The starting design is a 117-residue nanobody that lies across the strands and adjoining loops of its target, an HMA domain-containing protein.

Target sequence: MALFGSKKAITLSVEGMTCEHCEMKVRNALSGVNGVKKVVKVDRGGGVAVVSTNAKSEVTADALVQAVSDAGYTAKA

Starting design: EVQLVESGGGLVQPGRSLTLSCAASGSISSDYLVGWYRQAPGKQRELVAAIVFESIVYADSVKGRFTISRDNAKNSIYLQMNSLRPEDTALYYCAREDIGGSSPEYWGQGTQVTVSS

Co-folded model of the target and the binder:
Amino acid sequence: MALFGSKKAITLSVEGMTCEHCEMKVRNALSGVNGVKKVVKVDRGGGVAVVSTNAKSEVTADALVQAVSDAGYTAKA
Amino acid sequence: EVQLVESGGGLVQPGRSLTLSCAASGSISSDYLVGWYRQAPGKQRELVAAIVFESIVYADSVKGRFTISRDNAKNSIYLQMNSLRPEDTALYYCAREDIGGSSPEYWGQGTQVTVSS
Repeated sequence: MALFGSKKAITLSVEGMTCEHCEMKVRNALSGVNGVKKVVKVDRGGGVAVVSTNAKSEVTADALVQAVSDAGYTAKA
Repeated sequence: EVQLVESGGGLVQPGRSLTLSCAASGSISSDYLVGWYRQAPGKQRELVAAIVFESIVYADSVKGRFTISRDNAKNSIYLQMNSLRPEDTALYYCAREDIGGSSPEYWGQGTQVTVSS
């Protein structure tokens, strides 16, 4: 049981994921962004990605959107 | 073993509302991603809404119309579905997943929602 601490998630809408390989590419792109603790979910059916960050992380939604864009997919926060 | 049992599905007219319930026999605490998925015939299963830590995520197709909630006292998760559309017709599943997994660990049997005039 977690007793304390802000656990934070950032959620993105992601378009263009048509297969499992696409989900893997998005997952890899997000995991490579400084400040991302874990890629919690990439769901191509719903067009959703969720990452967790450390409480002191300064990772932004914009950085995540850029990483997904660099991987070839469209994202927004 | 965790069991998830969905209820509340049915046949409704467009524009109406339904509330889905999911009773869990195991923990649905913040250590898990808990949420709702749906699958229409011939389509891939898709995430509809989920709670992860204290954050909530919705698929764009349901934002503003659906609301997910958790009641820890009843060990239950709910999906309030407003302004239903024919395209919301699907089998709706409740699921629980360990944080960091690519898919839910446990699934319910599903409850059918049909939106038709």

Residues are numbered sequentially along each chain, not by an antibody scheme. The binder's D31 in CDR1 and E97 in CDR3 form salt bridges with target K7 and K41, respectively. In CDR2, V52, F53 and V57 cover a patch that includes target A9, T11 and V48, while I99 in CDR3 rests against target V40. The framework joins in, with Y37, Q44 and L47 meeting target K41, R44 and D43. All structures and binding effects described here come from computation, not experiment.

## Step 1: I28T

I28T probably leaves the binder holding the target more tightly. Neither residue at this CDR1 position keeps a contact with the target, but binder I99 gains a backbone hydrogen bond to target K38. The smaller, more polar threonine may therefore act indirectly, through how the loops settle. T28 enters the working design.

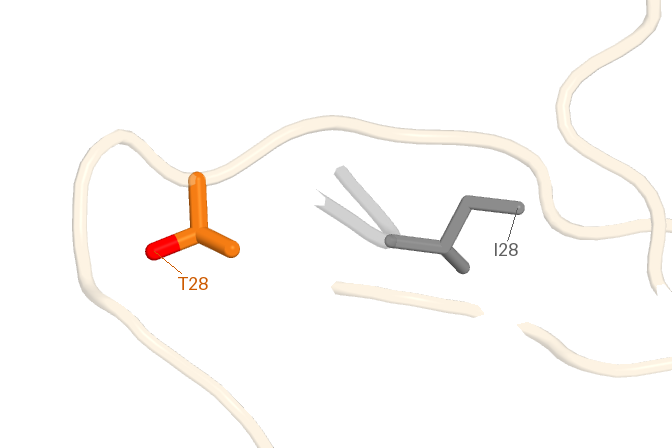
I28T, with the old binder laid onto the new pose, the old side chain gray and the new one orange; target residues, blue in close-ups, are too distant to draw here. The close-ups each come from a single predicted structure, whose polar contacts are dashed; the discussion ignores those that don't recur across predictions.

## Step 2: I99F

I99F is a large predicted loss for binding. Isoleucine packs against target V40 and makes the backbone hydrogen bond to K38, and phenylalanine keeps neither contact. The ring apparently cannot seat itself with CDR3 as it stands, so I99 stays.

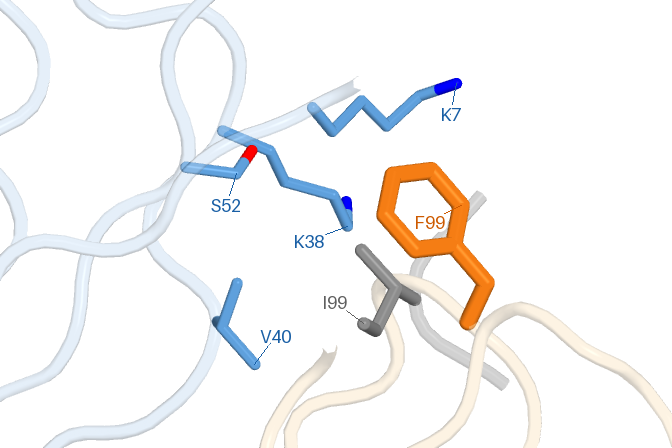
I99F beside target K7, K38, V40 and S52.

## Step 3: V57F and I99L

Should the binder carry V57F and I99L, its affinity is expected to fall sharply. Binder V57 sits against target T11, V48 and V50, and I99 against V40, but the variant cannot be placed reliably. A ring may crowd the first site, or leucine's different branching may misfit the second. Neither mutation is kept.

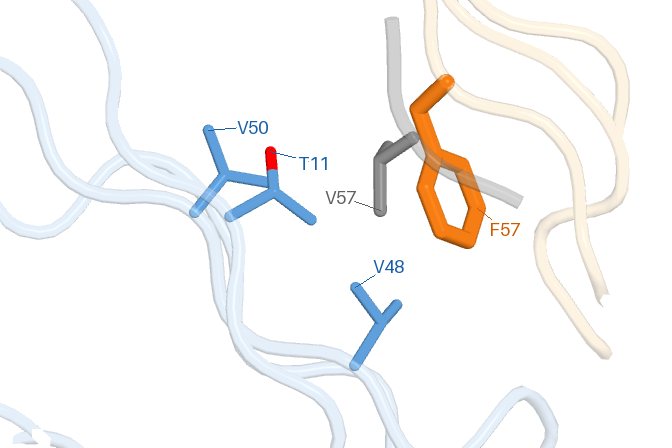
V57F among target T11, V48 and V50.

## Step 4: L33W and E97W

The binding outlook for L33W with E97W is likely very negative. Binder L33 lies against target V40 and K41, and E97 pairs with the charge of K41. The variant has no trustworthy pose, plausibly because two bulky rings converge on one lysine while its acidic partner disappears. The working design is unchanged.

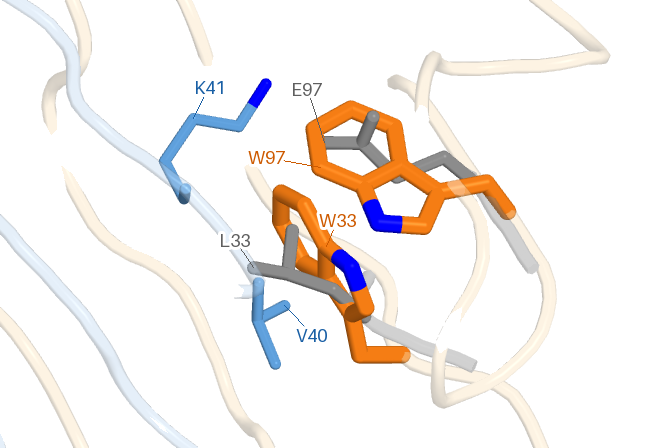
E97W and L33W near target V40 and K41, with the variant laid onto the earlier design's pose.

## Step 5: S55E

After S55E, the predicted affinity is much lower. The CDR2 serine hydrogen-bonds to the backbone of target A9, and with glutamate the model finds no convincing arrangement. A long, charged side chain seems ill suited to so close an approach to a strand. S55 remains.

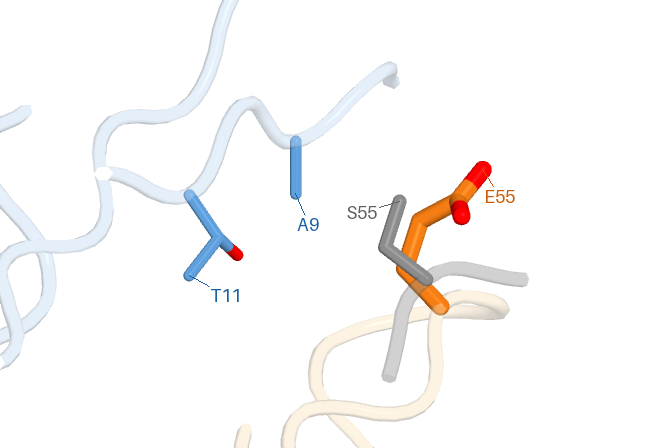
S55E next to target A9 and T11.

## Step 6: I99F and P104K

Together, I99F and P104K probably tighten binding. F99 gives up isoleucine's backbone hydrogen bond but packs against both K38 and V40 of the target. Binder position 104 has no lasting contact before or after, yet P104K is all that separates this variant from step 2. Replacing the rigid proline may free CDR3 to seat the ring. Both mutations join the working design.

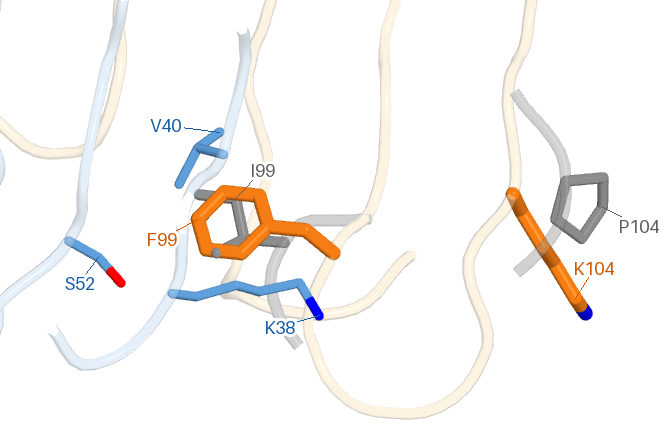
I99F and P104K, with target K38, V40 and S52.

## Step 7: V52W and S55G

V52W with S55G is a major loss for modelled binding. Binder V52 fits against target A9 and V50, while S55 touches A9 and bonds to its backbone. The variant's placement is uncertain. Tryptophan may be too large for valine's space, and glycine removes a hydroxyl and may loosen the loop. Both are dropped.

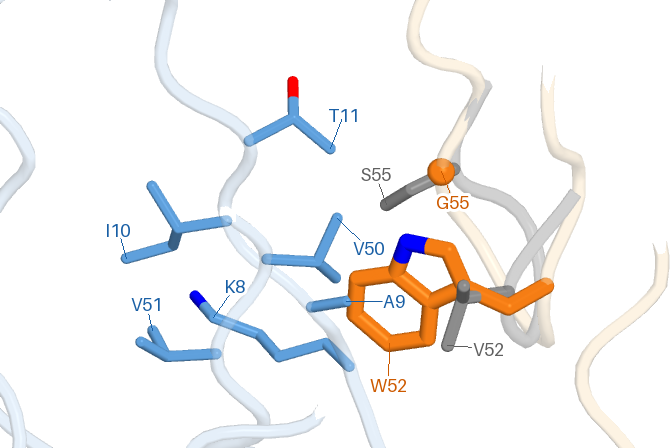
V52W and S55G overlaid on the earlier design's pose, near target residues including A9, T11 and V50.

## Step 8: D31W and I56H

If the binder carries D31W and I56H, its computed affinity drops steeply. Binder D31 has a salt bridge with target K7, whereas I56 only grazes T11. No dependable pose emerges. Losing the charge pair is the more obvious suspect, though the two effects are not separated, and neither mutation is retained.

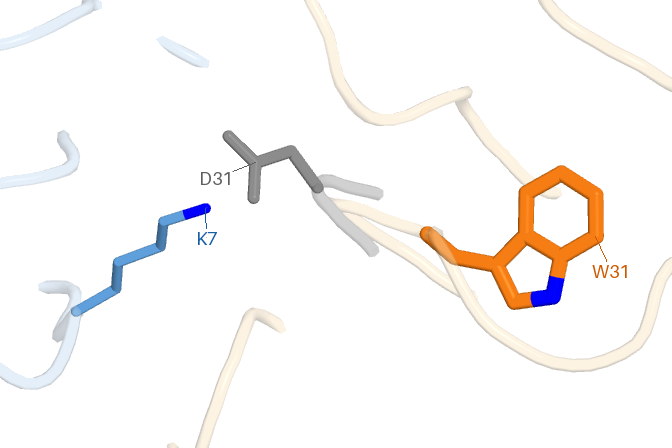
D31W beside target K7, overlaid on the earlier design's pose.

## Step 9: D31Y and A59T

For D31Y with A59T, the predicted outlook is strongly negative. Y31 loses both the packing and the salt bridge with target K7, while T59 stays against target G46 and adds a hydrogen bond to its backbone. Binder Y32 gains contact with target V40, but L33, F53 and V57 lose theirs with target V40, K8 and V50, respectively. The new contacts appear not to repay these losses, and the pair is set aside.

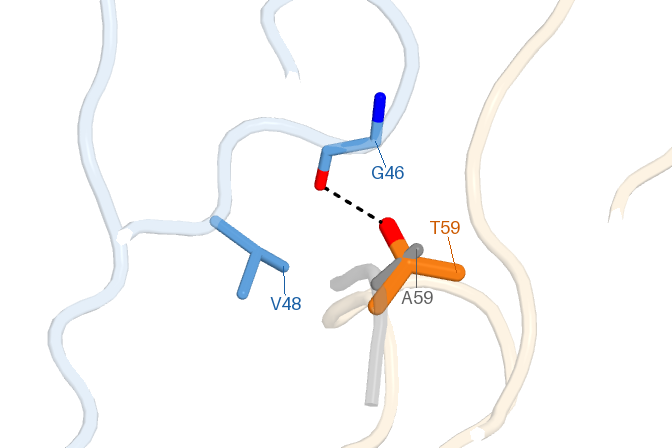
A59T near target G46 and V48.

## Step 10: D31R

After D31R, the modelled affinity is far lower. Arginine puts a positive charge where aspartate pairs with target K7, and the binder can no longer be positioned with confidence. Read alongside the tryptophan and tyrosine variants, this single mutation suggests that the site prefers a small acid. D31 stays.

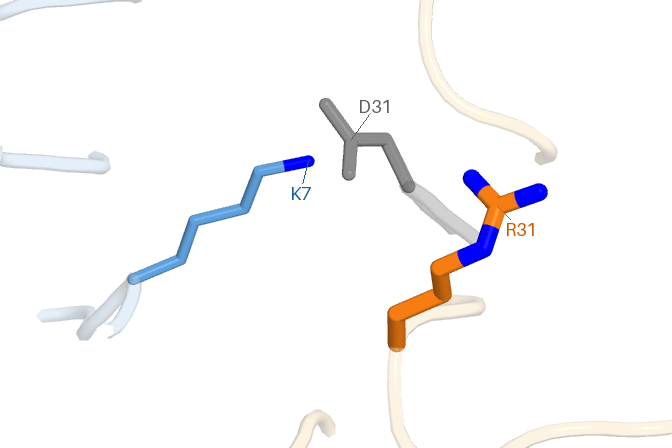
D31R and target K7, with the variant superimposed on the earlier design's pose.

## Step 11: L33D and F99D

L33D and F99D probably leave the binder attached much less tightly. Binder L33 and F99 both cover target V40, and lean on K41 and K38, respectively. Acids might seem natural partners for those lysines, but the variant has no reliable pose. Lysine also has a long hydrocarbon stem, which, like valine, may be better served here by nonpolar neighbours. Neither aspartate is adopted.

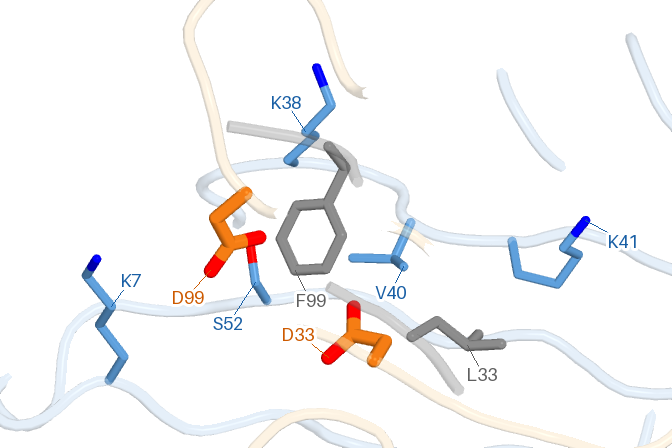
F99D and L33D on the earlier design's pose, with target residues including K38, V40 and K41.

## Step 12: F53W and F99M

F53W with F99M is a heavy predicted loss for binding. W53 keeps target K7 but trades K8 for V40 and S52, while M99 loses phenylalanine's hold on K38 and V40. The larger ring may intrude on the CDR3 site, or flexible methionine may fail to settle there. Both phenylalanines remain.

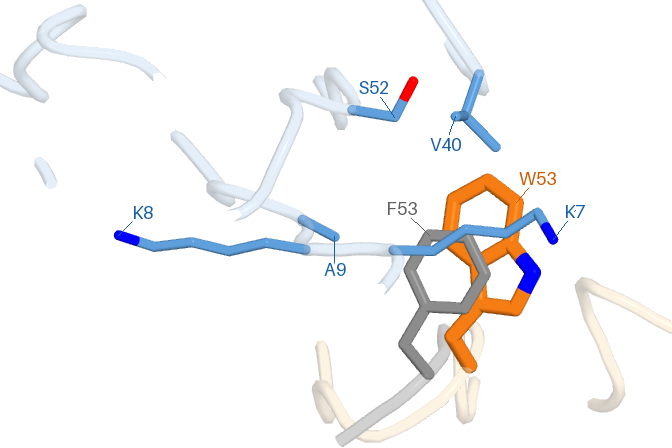
F53W among target K7, K8, A9, V40 and S52.

## Step 13: F53L and Y58W

Should the binder carry F53L and Y58W, its affinity is predicted to fall. L53 still lies against target K7 and K8, and position 58 only brushes V48 with either ring. Binder L33 loses contact with target K41, although a potentially repulsive approach of binder D60 to target E15 also disappears. These contacts do not clearly explain the decline. The working design stands.

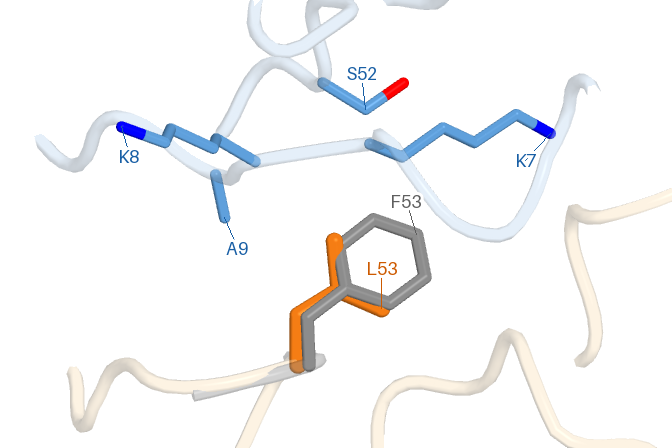
F53L beside target K7, K8, A9 and S52.

## Step 14: E97D and K104R

The binding outlook for E97D with K104R is likely positive. D97 preserves the salt bridge to target K41 with a shorter side chain, and R104, like lysine, makes no persistent contact. Binder L33 shifts from target K41 to V50, which binder V57 releases. The shorter acid may hold the charge pair in a better geometry, but an indirect effect of arginine is also possible. Both enter the working design.

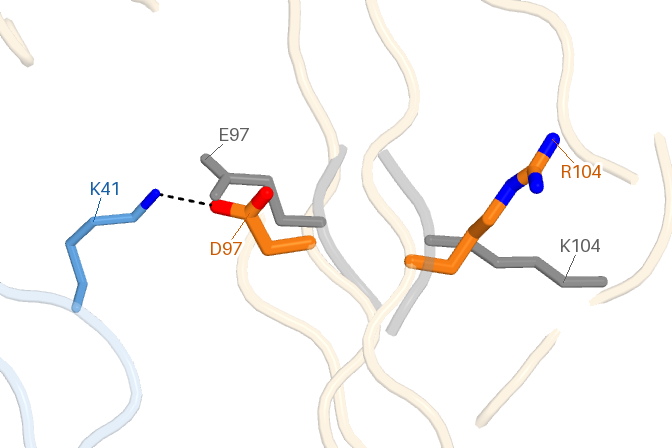
E97D and K104R, with target K41.

## Step 15: V52L and F53L

After V52L and F53L, the computed affinity is much lower. Binder V52 packs against target A9 and V50, and F53 against K7 and K8, but the variant has no well-defined placement. Because L53 keeps its contacts in step 13, suspicion leans toward the extra bulk at 52, although V52L is not tested alone. Neither is kept.

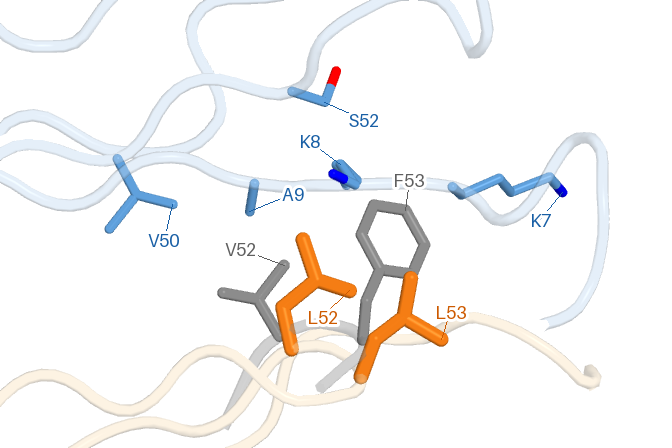
F53L and V52L overlaid on the earlier design's pose, with target K7, K8, A9, V50 and S52.

## Step 16: S55D and D97E

S55D and D97E probably weaken binding greatly. Binder S55 bonds to the backbone of target A9 and D97 pairs with K41, while the variant's pose is too uncertain to read. Glutamate at 97 makes that salt bridge in earlier designs, so the acid at 55 is the likelier cause, echoing step 5. S55 and D97 stay.

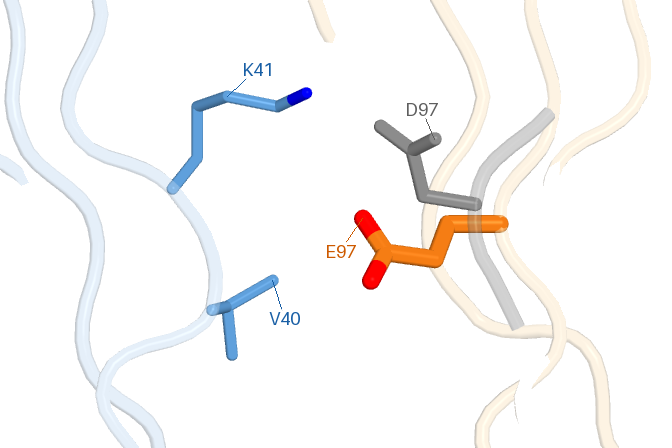
D97E near target V40 and K41, superimposed on the earlier design's pose.

## Step 17: S30R and A59V

S30R with A59V is a predicted loss for binding. R30 loses serine's hydrogen bond to target K7 and may be repelled by that lysine. V59 still touches target G46. Elsewhere, binder V57 loses target V48, F53 gains S52, and D60 no longer sits close to E15. Either mutation could be responsible, and both are left out.

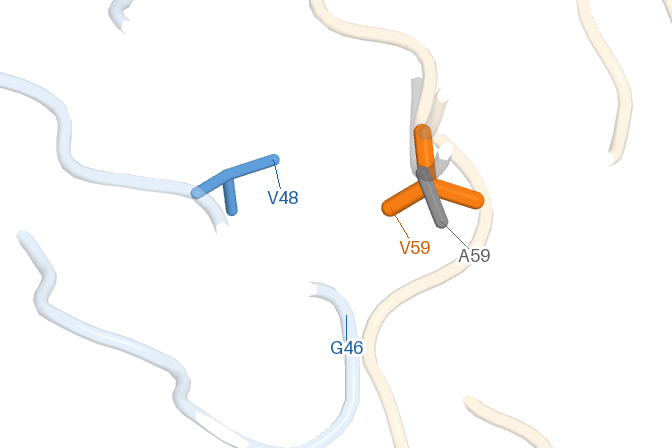
A59V beside target G46 and V48.

## Step 18: T28I and F99I

Should the binder carry T28I and F99I, its affinity is expected to drop markedly. T28 has no stable target contact, while F99 packs against target K38 and V40 and by now also makes a backbone hydrogen bond to K38. Restoring both starting isoleucines leaves no credible pose. Undoing the indirect benefit of step 1 and removing the ring may both contribute. T28 and F99 remain.

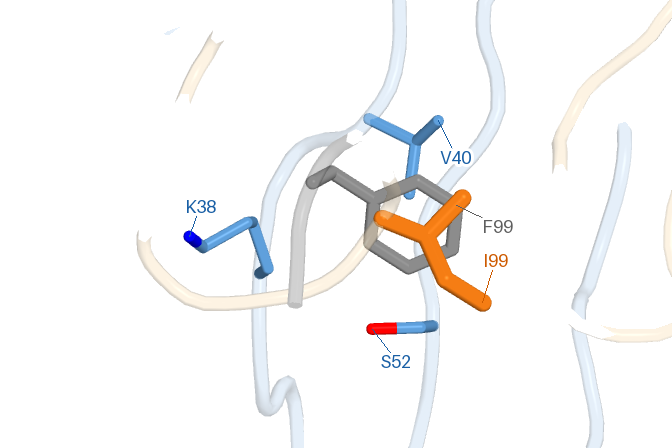
F99I on the earlier design's pose, with target K38, V40 and S52.

## What this target wants

The best design overall is the working design from step 14. It carries I28T, E97D, I99F and P104R relative to the start, has a confidently modelled interface, and is predicted to bind far better.

Final design: EVQLVESGGGLVQPGRSLTLSCAASGSTSSDYLVGWYRQAPGKQRELVAAIVFESIVYADSVKGRFTISRDNAKNSIYLQMNSLRPEDTALYYCARDDFGGSSREYWGQGTQVTVSS

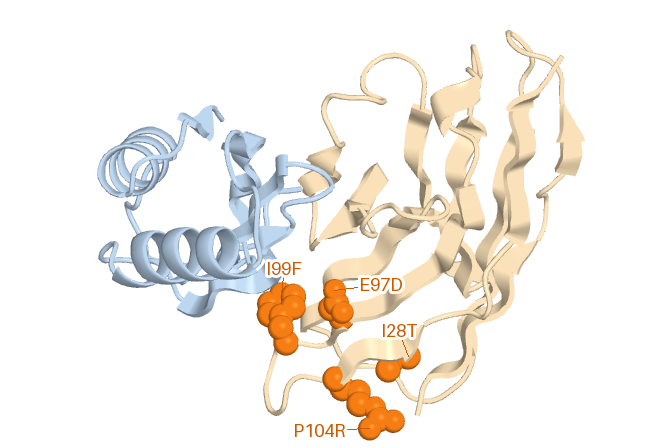
The whole final complex, with the target pale blue, the binder pale orange and side chains that differ from the start as orange spheres.

The predictions favor a binder that meets the target's lysines with well-placed acids and covers the nonpolar surface between them. Binder D31 and S30 serve target K7, while D97 and Y37 serve K41. Aliphatic side chains suit the strand surface, with binder L33 on target V40 and V50, V52 on A9 and V50, and V57 on T11 and V48. Phenylalanine is favored at binder position 53, against target K7 and K8, and at 99, against K38 and V40, provided position 104 holds lysine or arginine in place of proline. A small serine at 55 reaches the backbone of target A9, and threonine at 28 appears to help indirectly. The binder's framework contacts through Y37, Q44, E46, L47 and D60 persist, but alternatives there are untested.

The predictions argue against losing the acid at binder position 31 or 97, putting an acid at 55 or at 33 and 99 together, bringing arginine toward target K7, and enlarging the binder's valines at 52 and 57. Many of these preferences rest on paired mutations, so they are firmest where a single change supports them, as at 28, 31 and 55.